# Side-chain swaps in a minibinder for an acyl carrier protein

The starting design is a helical minibinder of 94 residues, modelled with its first, second and fourth helices against an acyl carrier protein from Streptomycetaceae.

Target sequence: MTDTYDVIRSVLTTTFRIPDDEISPERTLEQLELDSLALAEFALILQERLEVRVDEEHATRATTLAQVTEHLDTLRAQSVTTP

Starting binder: GLPTEDEALERFRRAGVTPAFLREMLQNYRAFVRRRERRTGDTGVLTEAEILEAADSADFSGEQRRHFLLFLRLLVAGRARRRRRRAERRRRLA

Computed backbone of the complex, before any changes:
């Protein structure tokens, strides 16, 4: 089973080029400087990698990576979400 | 200067760009980036030449192509801006 947080960290380091030492569960999306277009790309990549349907409602800038992880874990436990 | 991403998203909305088309543009961008990575190993920010190549490789025409070009330029500018701010912050801390 692929760890959700490890996938998130990998995407942030590879696609968004955020240094690994700036990534931790308590960091918010705002602190990582992910704006509206970056968040849309992030959501799409996570949807592809984790095989879940991520809600079109965007996470807020105050959302932490731990909260993103928990939400995605919930979606993954519910198996494939329908479109 | 270049518009902020919020200003650009509002311009897209006024021009009639749907959320579905925005997702389609993002998907085409992702496909281009993945192909580039497979071909050259390059994962960096797209150059202007690569932006034009991406627009030409997508099955968009006319107005859609113009919107896609603006979309790609906004993505590149945003990443460049974030990279600069991060570099400045790290120099201050070093």
């Amino acid at each position: 089973m692929t760890d959700t947080y490890d996938v998130i960290r990998s995407v942030l380091t590879t696609t968004f080029r955020i240094p690994d030492d700036e990534i931790s569960p308590e960091r918010t999306l705002e602190q990582l400087e992910l704006d509206s277009l970056a968040l849309a790309e992030f959501a799409l990549i996570l949807q592809e990698r984790l095989e879940v349907r991520v809600d079109e409602e965007h996470a807020t800038r105050a959302t932490t990576l731990a909260q993103v992880t928990e939400h995605l874990d919930t979606l993954r436990a519910q198996s494939v979400t329908t479109p | 200067g270049l518009p902020t991403e919020d200003e650009a998203l509002e311009r897209f909305r006024r021009a009639g760009v749907t959320p579905a088309f925005l997702r389609e543009m993002l998907q085409n961008y992702r496909a281009f980036v993945r192909r580039r990575e497979r071909r050259t190993g390059d994962t960096g920010v797209l150059t202007e030449a690569e932006i034009l190549e991406a627009a030409d490789s997508a099955d968009f025409s006319g107005e859609q192509r113009r919107h896609f070009l603006l979309f790609l330029r906004l993505l590149v500018a945003g990443r460049a801006r974030r990279r600069r701010r991060r570099a400045e912050r790290r120099r201050r801390l070093a």

The target's Leu37 lies among the binder's Glu5, Leu9, Phe71 and Leu75. From helix 2, the binder's Leu26 and Arg30 cover the target's Ala40, Glu41, Leu44 and Ile45. Arginines along binder helix 4 meet acidic target residues, including Asp21, Glu22 and Glu33, while the binder's Thr43 reaches from a loop to the target's Arg17.

Nothing here is measured in a lab: the structures are predicted, and each outcome reflects how the model scores the interface.

## Trial 1: E5A

Predicted affinity is higher with E5A, which becomes the running best. Glu5, on binder helix 1, holds a negative charge close to the target's Asp35. Alanine keeps the contacts with the target's Asp35 and Leu37 and adds Ser36. Relief from charge repulsion is a likely explanation, though the smaller size may also help.

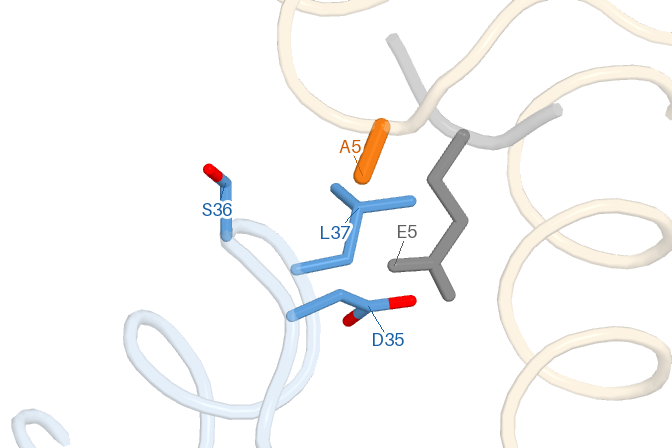
E5A, with the old side chain in gray, the new one in orange, and the target's Asp35, Ser36 and Leu37 in blue. The close-ups each come from a single predicted structure, whose polar contacts are dashed; a bond that most other predictions lack is treated as absent in the text.

## Trial 2: D6T/L74K

This pair is predicted to bind worse than the running best. The binder's Asp6 hydrogen-bonds to the target's Ser36 and forms a salt bridge with its Arg61, whereas threonine only grazes its Glu56. At binder position 74, lysine gives up most of leucine's contact with the target's Leu37. Either loss could be responsible.

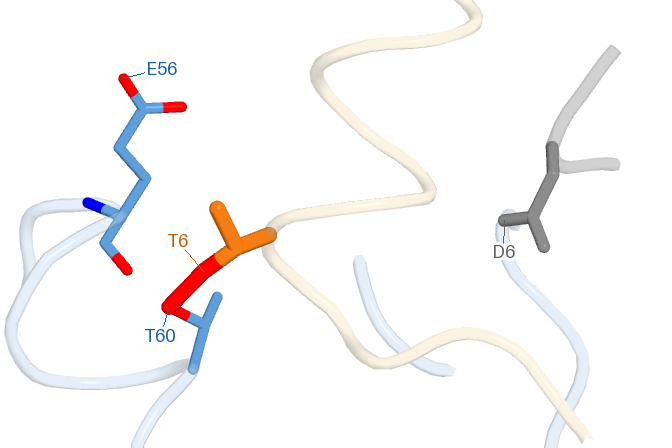
D6T near the target's Glu56 and Thr60, with the old binder overlaid on the new pose.

## Trial 3: L75H

L75H outperforms the running best in silico and is carried forward. On binder helix 4, histidine still rests against the target's Leu37, as leucine does, and adds a hydrogen bond to its Glu41. A ring with polar nitrogens seems well suited to this boundary between a hydrophobic side chain and an acidic one.

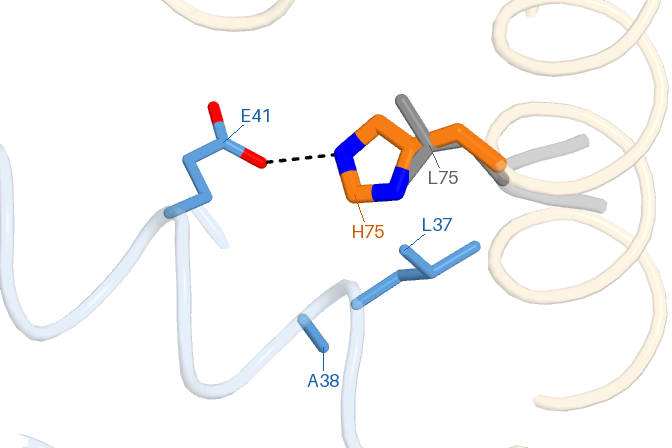
L75H beside the target's Leu37, Ala38 and Glu41.

## Trial 4: L26D

Predicted affinity is far lower with L26D. The binder's Leu26 lies across the target's Ala40 and Glu41. Aspartate loses the Ala40 contact and brings its negative charge close to Glu41, which also loses its salt bridge to the binder's Arg30. Trading nonpolar contact for repulsion probably accounts for the large drop.

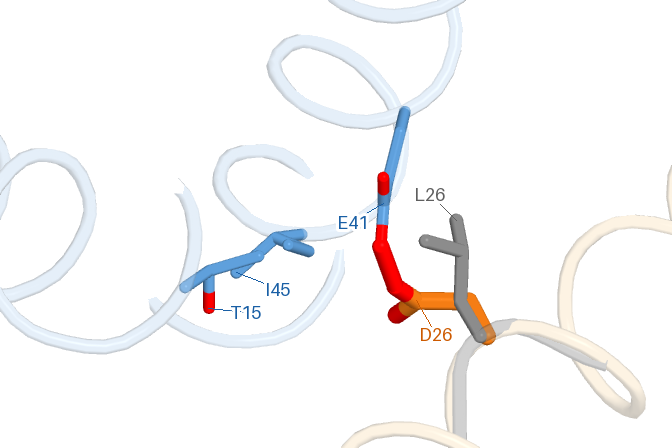
L26D with the target's Thr15, Glu41 and Ile45, the old binder superimposed on the new pose.

## Trial 5: L26P

Proline at the same position is expected to hurt. Where leucine sits firmly against the target's Ala40 and Glu41, proline only skims those residues and Leu44. It also lacks the backbone amide hydrogen that helps hold a helix together, so it may unsettle binder helix 2.

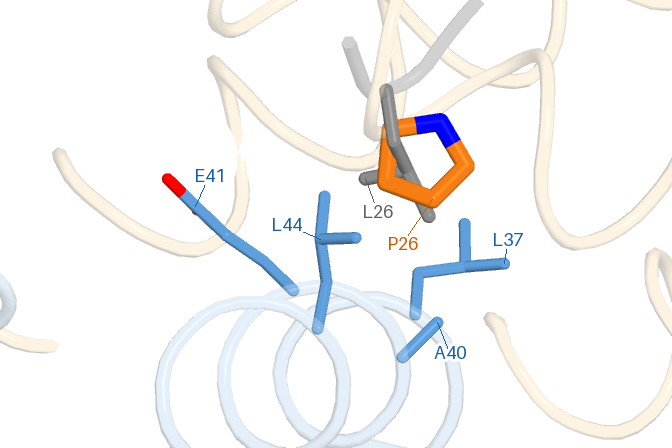
L26P opposite the target's Leu37, Ala40, Glu41 and Leu44.

## Trial 6: Y29F/R83K

By the score, Y29F/R83K is inferior to the running best. Position 29, on binder helix 2, hardly reaches the target's Glu41 with either ring. On helix 4, Arg83 sits near the like-charged target Arg17, while lysine finds no stable partner. Elsewhere, the binder's Arg30 loses its salt bridge to the target's Glu41, and the binder's Arg79 loses its hydrogen bond to the target's Thr15 backbone. These indirect losses may matter, but cannot be assigned to either swap.

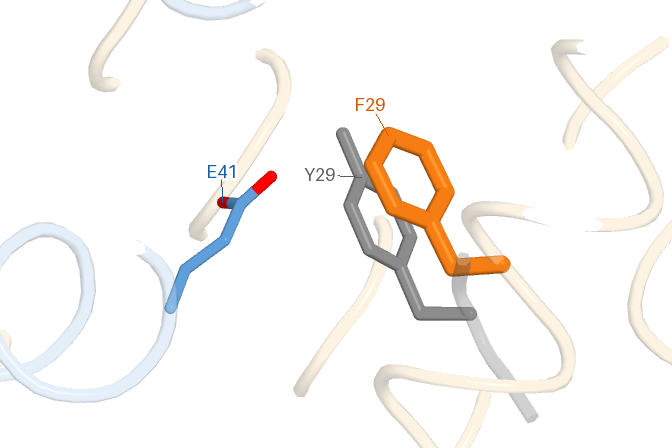
Y29F and the target's Glu41.

## Trial 7: T43D

T43D leaves predicted affinity about the same, so threonine stays. In this binder loop, a hydrogen bond to the target's Arg17 becomes a salt bridge. The extra attraction may be offset by the cost of drawing a charged group away from water.

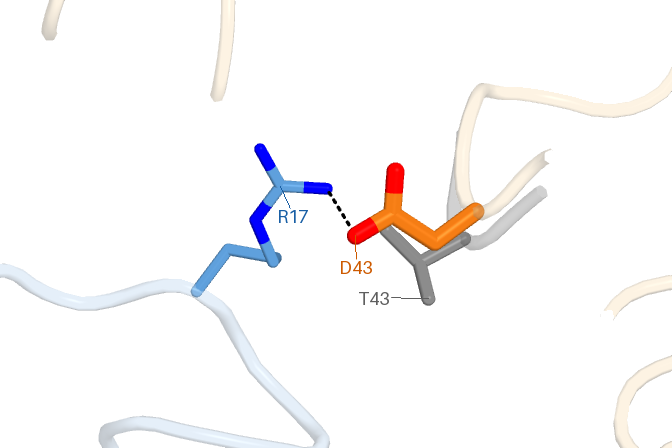
T43D next to the target's Arg17.

## Trial 8: R23W

R23W underperforms in silico. Arg23, on binder helix 2, leans on the target's Leu44, and tryptophan keeps that contact while also reaching its Gln47. The contacts do not explain the decline.

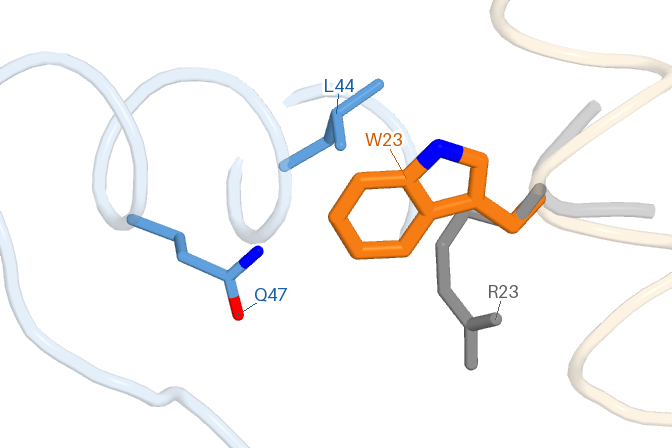
R23W alongside the target's Leu44 and Gln47.

## Trial 9: R30E/R82Q

Together, these swaps are predicted to bind far worse. The binder's Arg30 forms salt bridges with the target's Glu41 and Glu48; glutamate forfeits both and sets a like charge beside Glu41. On binder helix 4, Arg82 lies against the target's Glu33, while glutamine makes only glancing contacts in that area. The charge reversal is a natural suspect, but its share of the damage is not isolated.

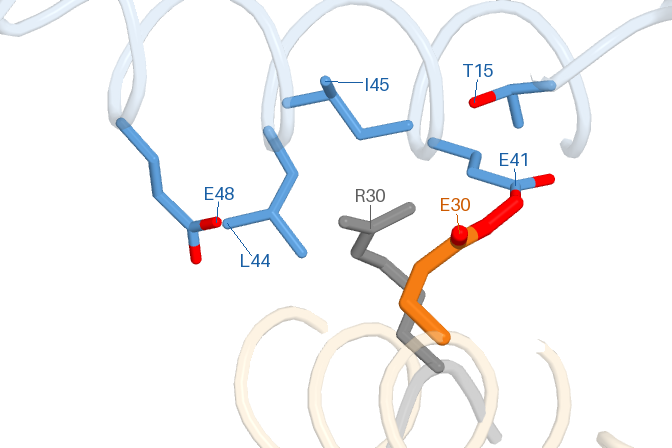
R30E among the target's Thr15, Glu41, Leu44, Ile45 and Glu48.

## Trial 10: R86F

R86F is expected to help, and it joins E5A/L75H in the running best. Arg86, on binder helix 4, touches the target's Ile18 and Pro19. Phenylalanine keeps both and extends to the target's Glu22, Leu32 and Glu33. Despite the acidic residues here, the ring appears to find a useful nonpolar patch, formed by isoleucine, proline, leucine and perhaps the carbon stems of the glutamates.

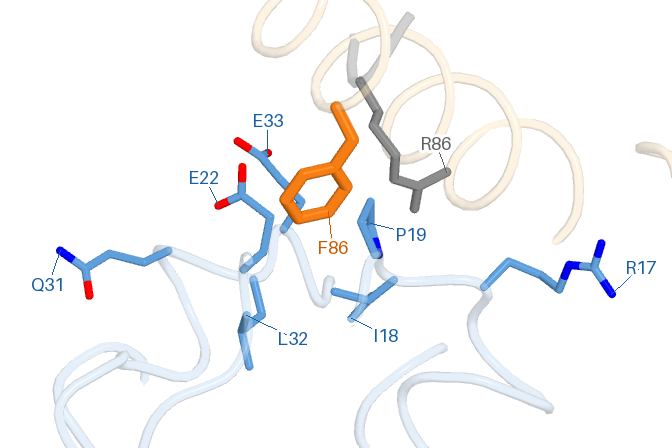
R86F with target residues including Ile18, Pro19, Glu22, Leu32 and Glu33.

## Trial 11: F71Y

By the score, F71Y is level with the running best, and it is not kept. Either ring at this position on binder helix 4 contacts the target's Leu37. The added hydroxyl gains no partner on the target, and the binder's His75 loses its hydrogen bond to the target's Glu41 at no evident net cost. That bond may therefore be only part of what histidine offers.

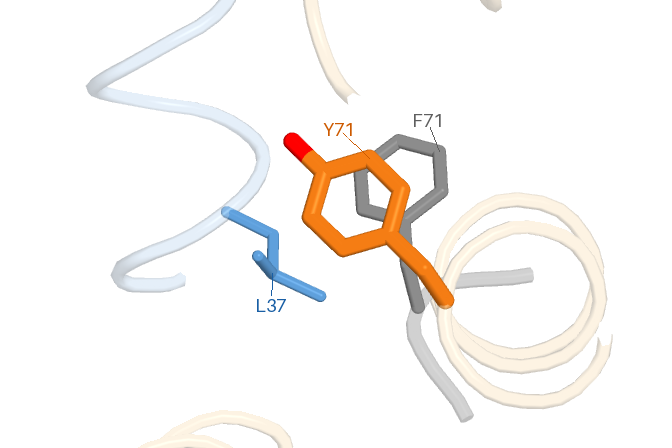
F71Y against the target's Leu37.

## Trial 12: R79K

Predicted affinity is essentially unchanged with R79K, and arginine remains. Arg79, on binder helix 4, hydrogen-bonds to the backbone of the target's Thr15 but sits near its positive Arg17. Lysine instead pairs with the target's Glu41, while the binder's Arg90 loses a salt bridge to the target's Asp21. The gains and losses plausibly cancel.

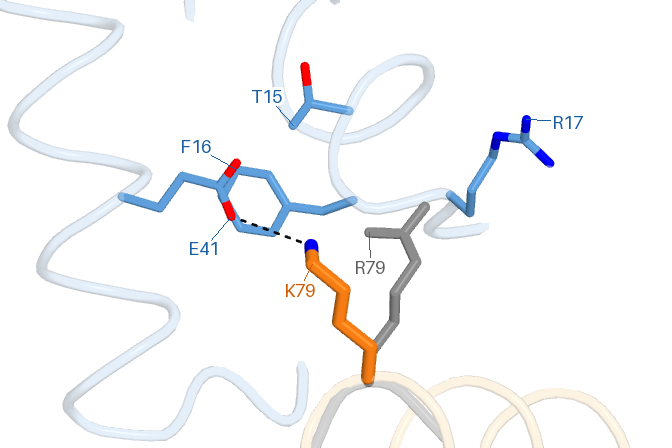
R79K amid the target's Thr15, Phe16, Arg17 and Glu41.

## Trial 13: L26F

The L26F variant is predicted to bind worse. Phenylalanine retains leucine's contacts with the target's Ala40, Glu41 and Leu44 and adds Leu37. However, the binder's Arg30 no longer lies against the target's Glu41, and the binder's Thr43 loses its hydrogen bond to the target's Arg17. The larger ring may nudge the interface out of place. With aspartate and proline also trailing leucine, this site seems sensitive to both shape and chemistry.

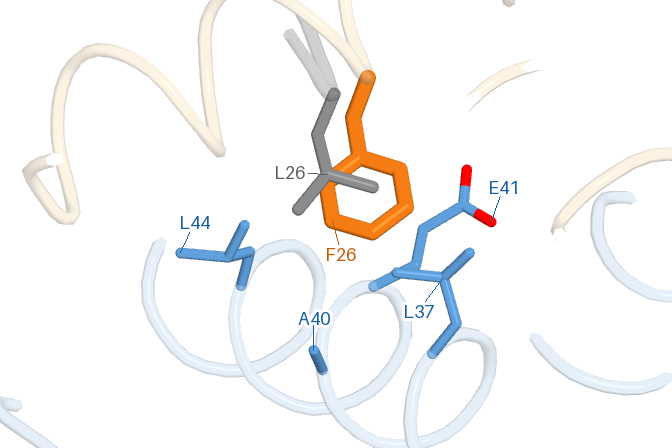
L26F facing the target's Leu37, Ala40, Glu41 and Leu44.

## Trial 14: L74V/R83F

L74V/R83F is superior by the score, and both swaps enter the running best. On binder helix 4, Val74 settles against the target's Leu37, which leucine only brushes in the preceding design. Phe83 replaces a positive charge near the target's Arg17 with a ring that rests on it. The binder's Asp6 also gains a backbone hydrogen bond to the target's Ser36. Closer fit, reduced repulsion or both could explain the gain.

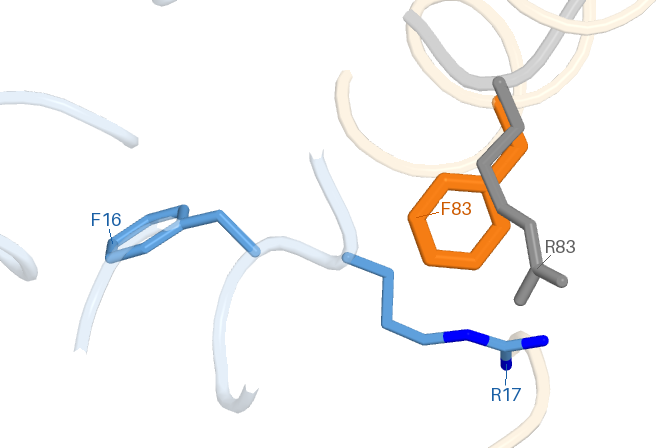
R83F by the target's Phe16 and Arg17.

## Trial 15: R82W

R82W is expected to hurt badly. The binder's Arg82 hydrogen-bonds to the backbone of the target's Phe16 and nestles among its Phe16, Ile18, Glu33 and Leu34. Tryptophan preserves the hydrogen bond but fits closely against only Ile18 and Leu34. A rigid, neutral ring probably cannot follow this surface as a long, flexible, positive side chain can.

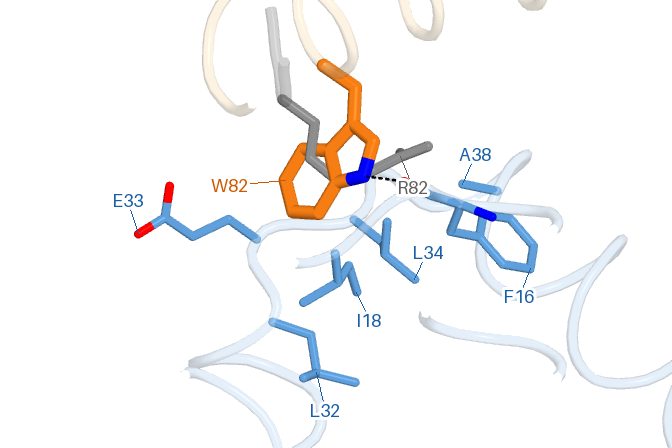
R82W with the target's Phe16, Ile18, Leu32, Glu33, Leu34 and Ala38.

## Trial 16: F83E

In silico, F83E performs about as well as the running best, which keeps phenylalanine. Both side chains lie against the target's Arg17, so an aromatic ring does not seem necessary at binder position 83. What the two share is contact with that arginine without a positive charge of their own.

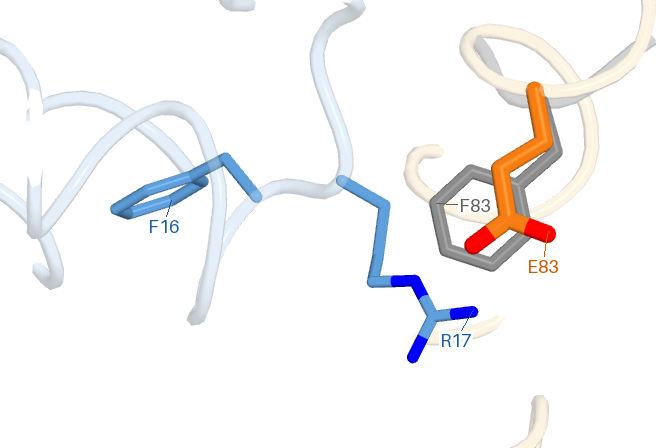
F83E close to the target's Phe16 and Arg17.

## Trial 17: A5M

With A5M, predicted affinity is far lower. The binder's Ala5 fits against the target's Asp35, Ser36 and Leu37, but the methionine variant cannot be placed reliably on the target, so its contacts are unknown. Crowding is one possibility, although the fairly long glutamate of the starting design is accommodated here.

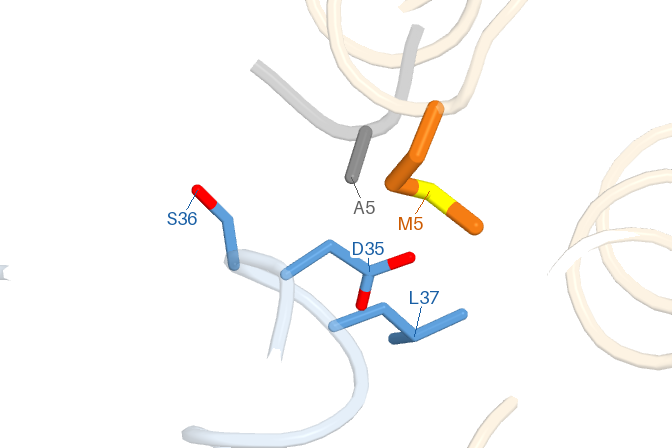
A5M and the target's Asp35, Ser36 and Leu37.

## Trial 18: R82P

R82P underperforms by a wide margin in silico. Of arginine's contacts, proline keeps only the target's Glu33, losing Ile18, Leu34 and Phe16, including the backbone hydrogen bond. The binder's Arg89 also loses its salt bridge to the target's Glu33. These losses are a likely cause, perhaps compounded by proline distorting binder helix 4.

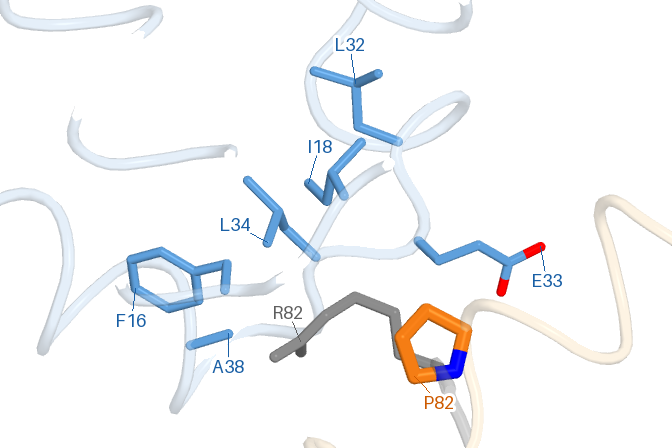
R82P near the target's Phe16, Ile18, Leu32, Glu33, Leu34 and Ala38.

## The overall best: E5A/L74V/H75 and the helix 4 phenylalanines

The best design in the series carries E5A/L74V/L75H/R83F/R86F. It is predicted to bind far better than the start, and its interface is modelled with confidence.

Final binder: GLPTADEALERFRRAGVTPAFLREMLQNYRAFVRRRERRTGDTGVLTEAEILEAADSADFSGEQRRHFLLFLRVHVAGRARRFRRFAERRRRLA

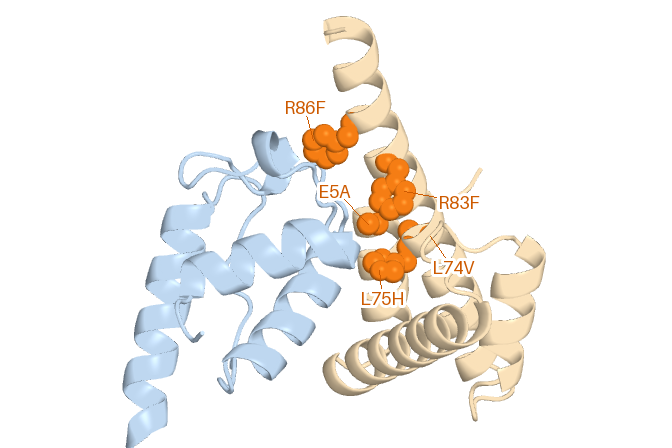
The whole final complex, with the target in pale blue, the binder in pale orange and the side chains that differ from the start as orange spheres.

## What this target wants from a binder

The predictions favor a mostly nonpolar cradle around the target's Leu37, built from the binder's Ala5, Leu9, Phe71, Val74 and His75. Small, neutral alanine does best of the residues tried at position 5, and histidine at 75 can serve both Leu37 and the target's Glu41. On binder helix 2, they favor leucine at 26, with Arg30 supplying a positive partner for that same glutamate.

Farther along binder helix 4, the preferred residues are arginine at 82, reaching the target's Phe16 backbone, and phenylalanine at 86, covering its Ile18, Pro19 and Leu32. Binder position 83 accepts phenylalanine or glutamate beside the target's Arg17, though the gain with Phe83 is seen only together with Val74. There is also room in the binder for aspartate at 43, tyrosine at 71 or lysine at 79.

The predictions argue against acidic side chains facing the target's Asp35 or Glu41, and against proline at binder positions 26 and 82. Added bulk also fares poorly at binder positions 5, 23, 26 and 82, even in the cases where the larger side chain touches more of the target.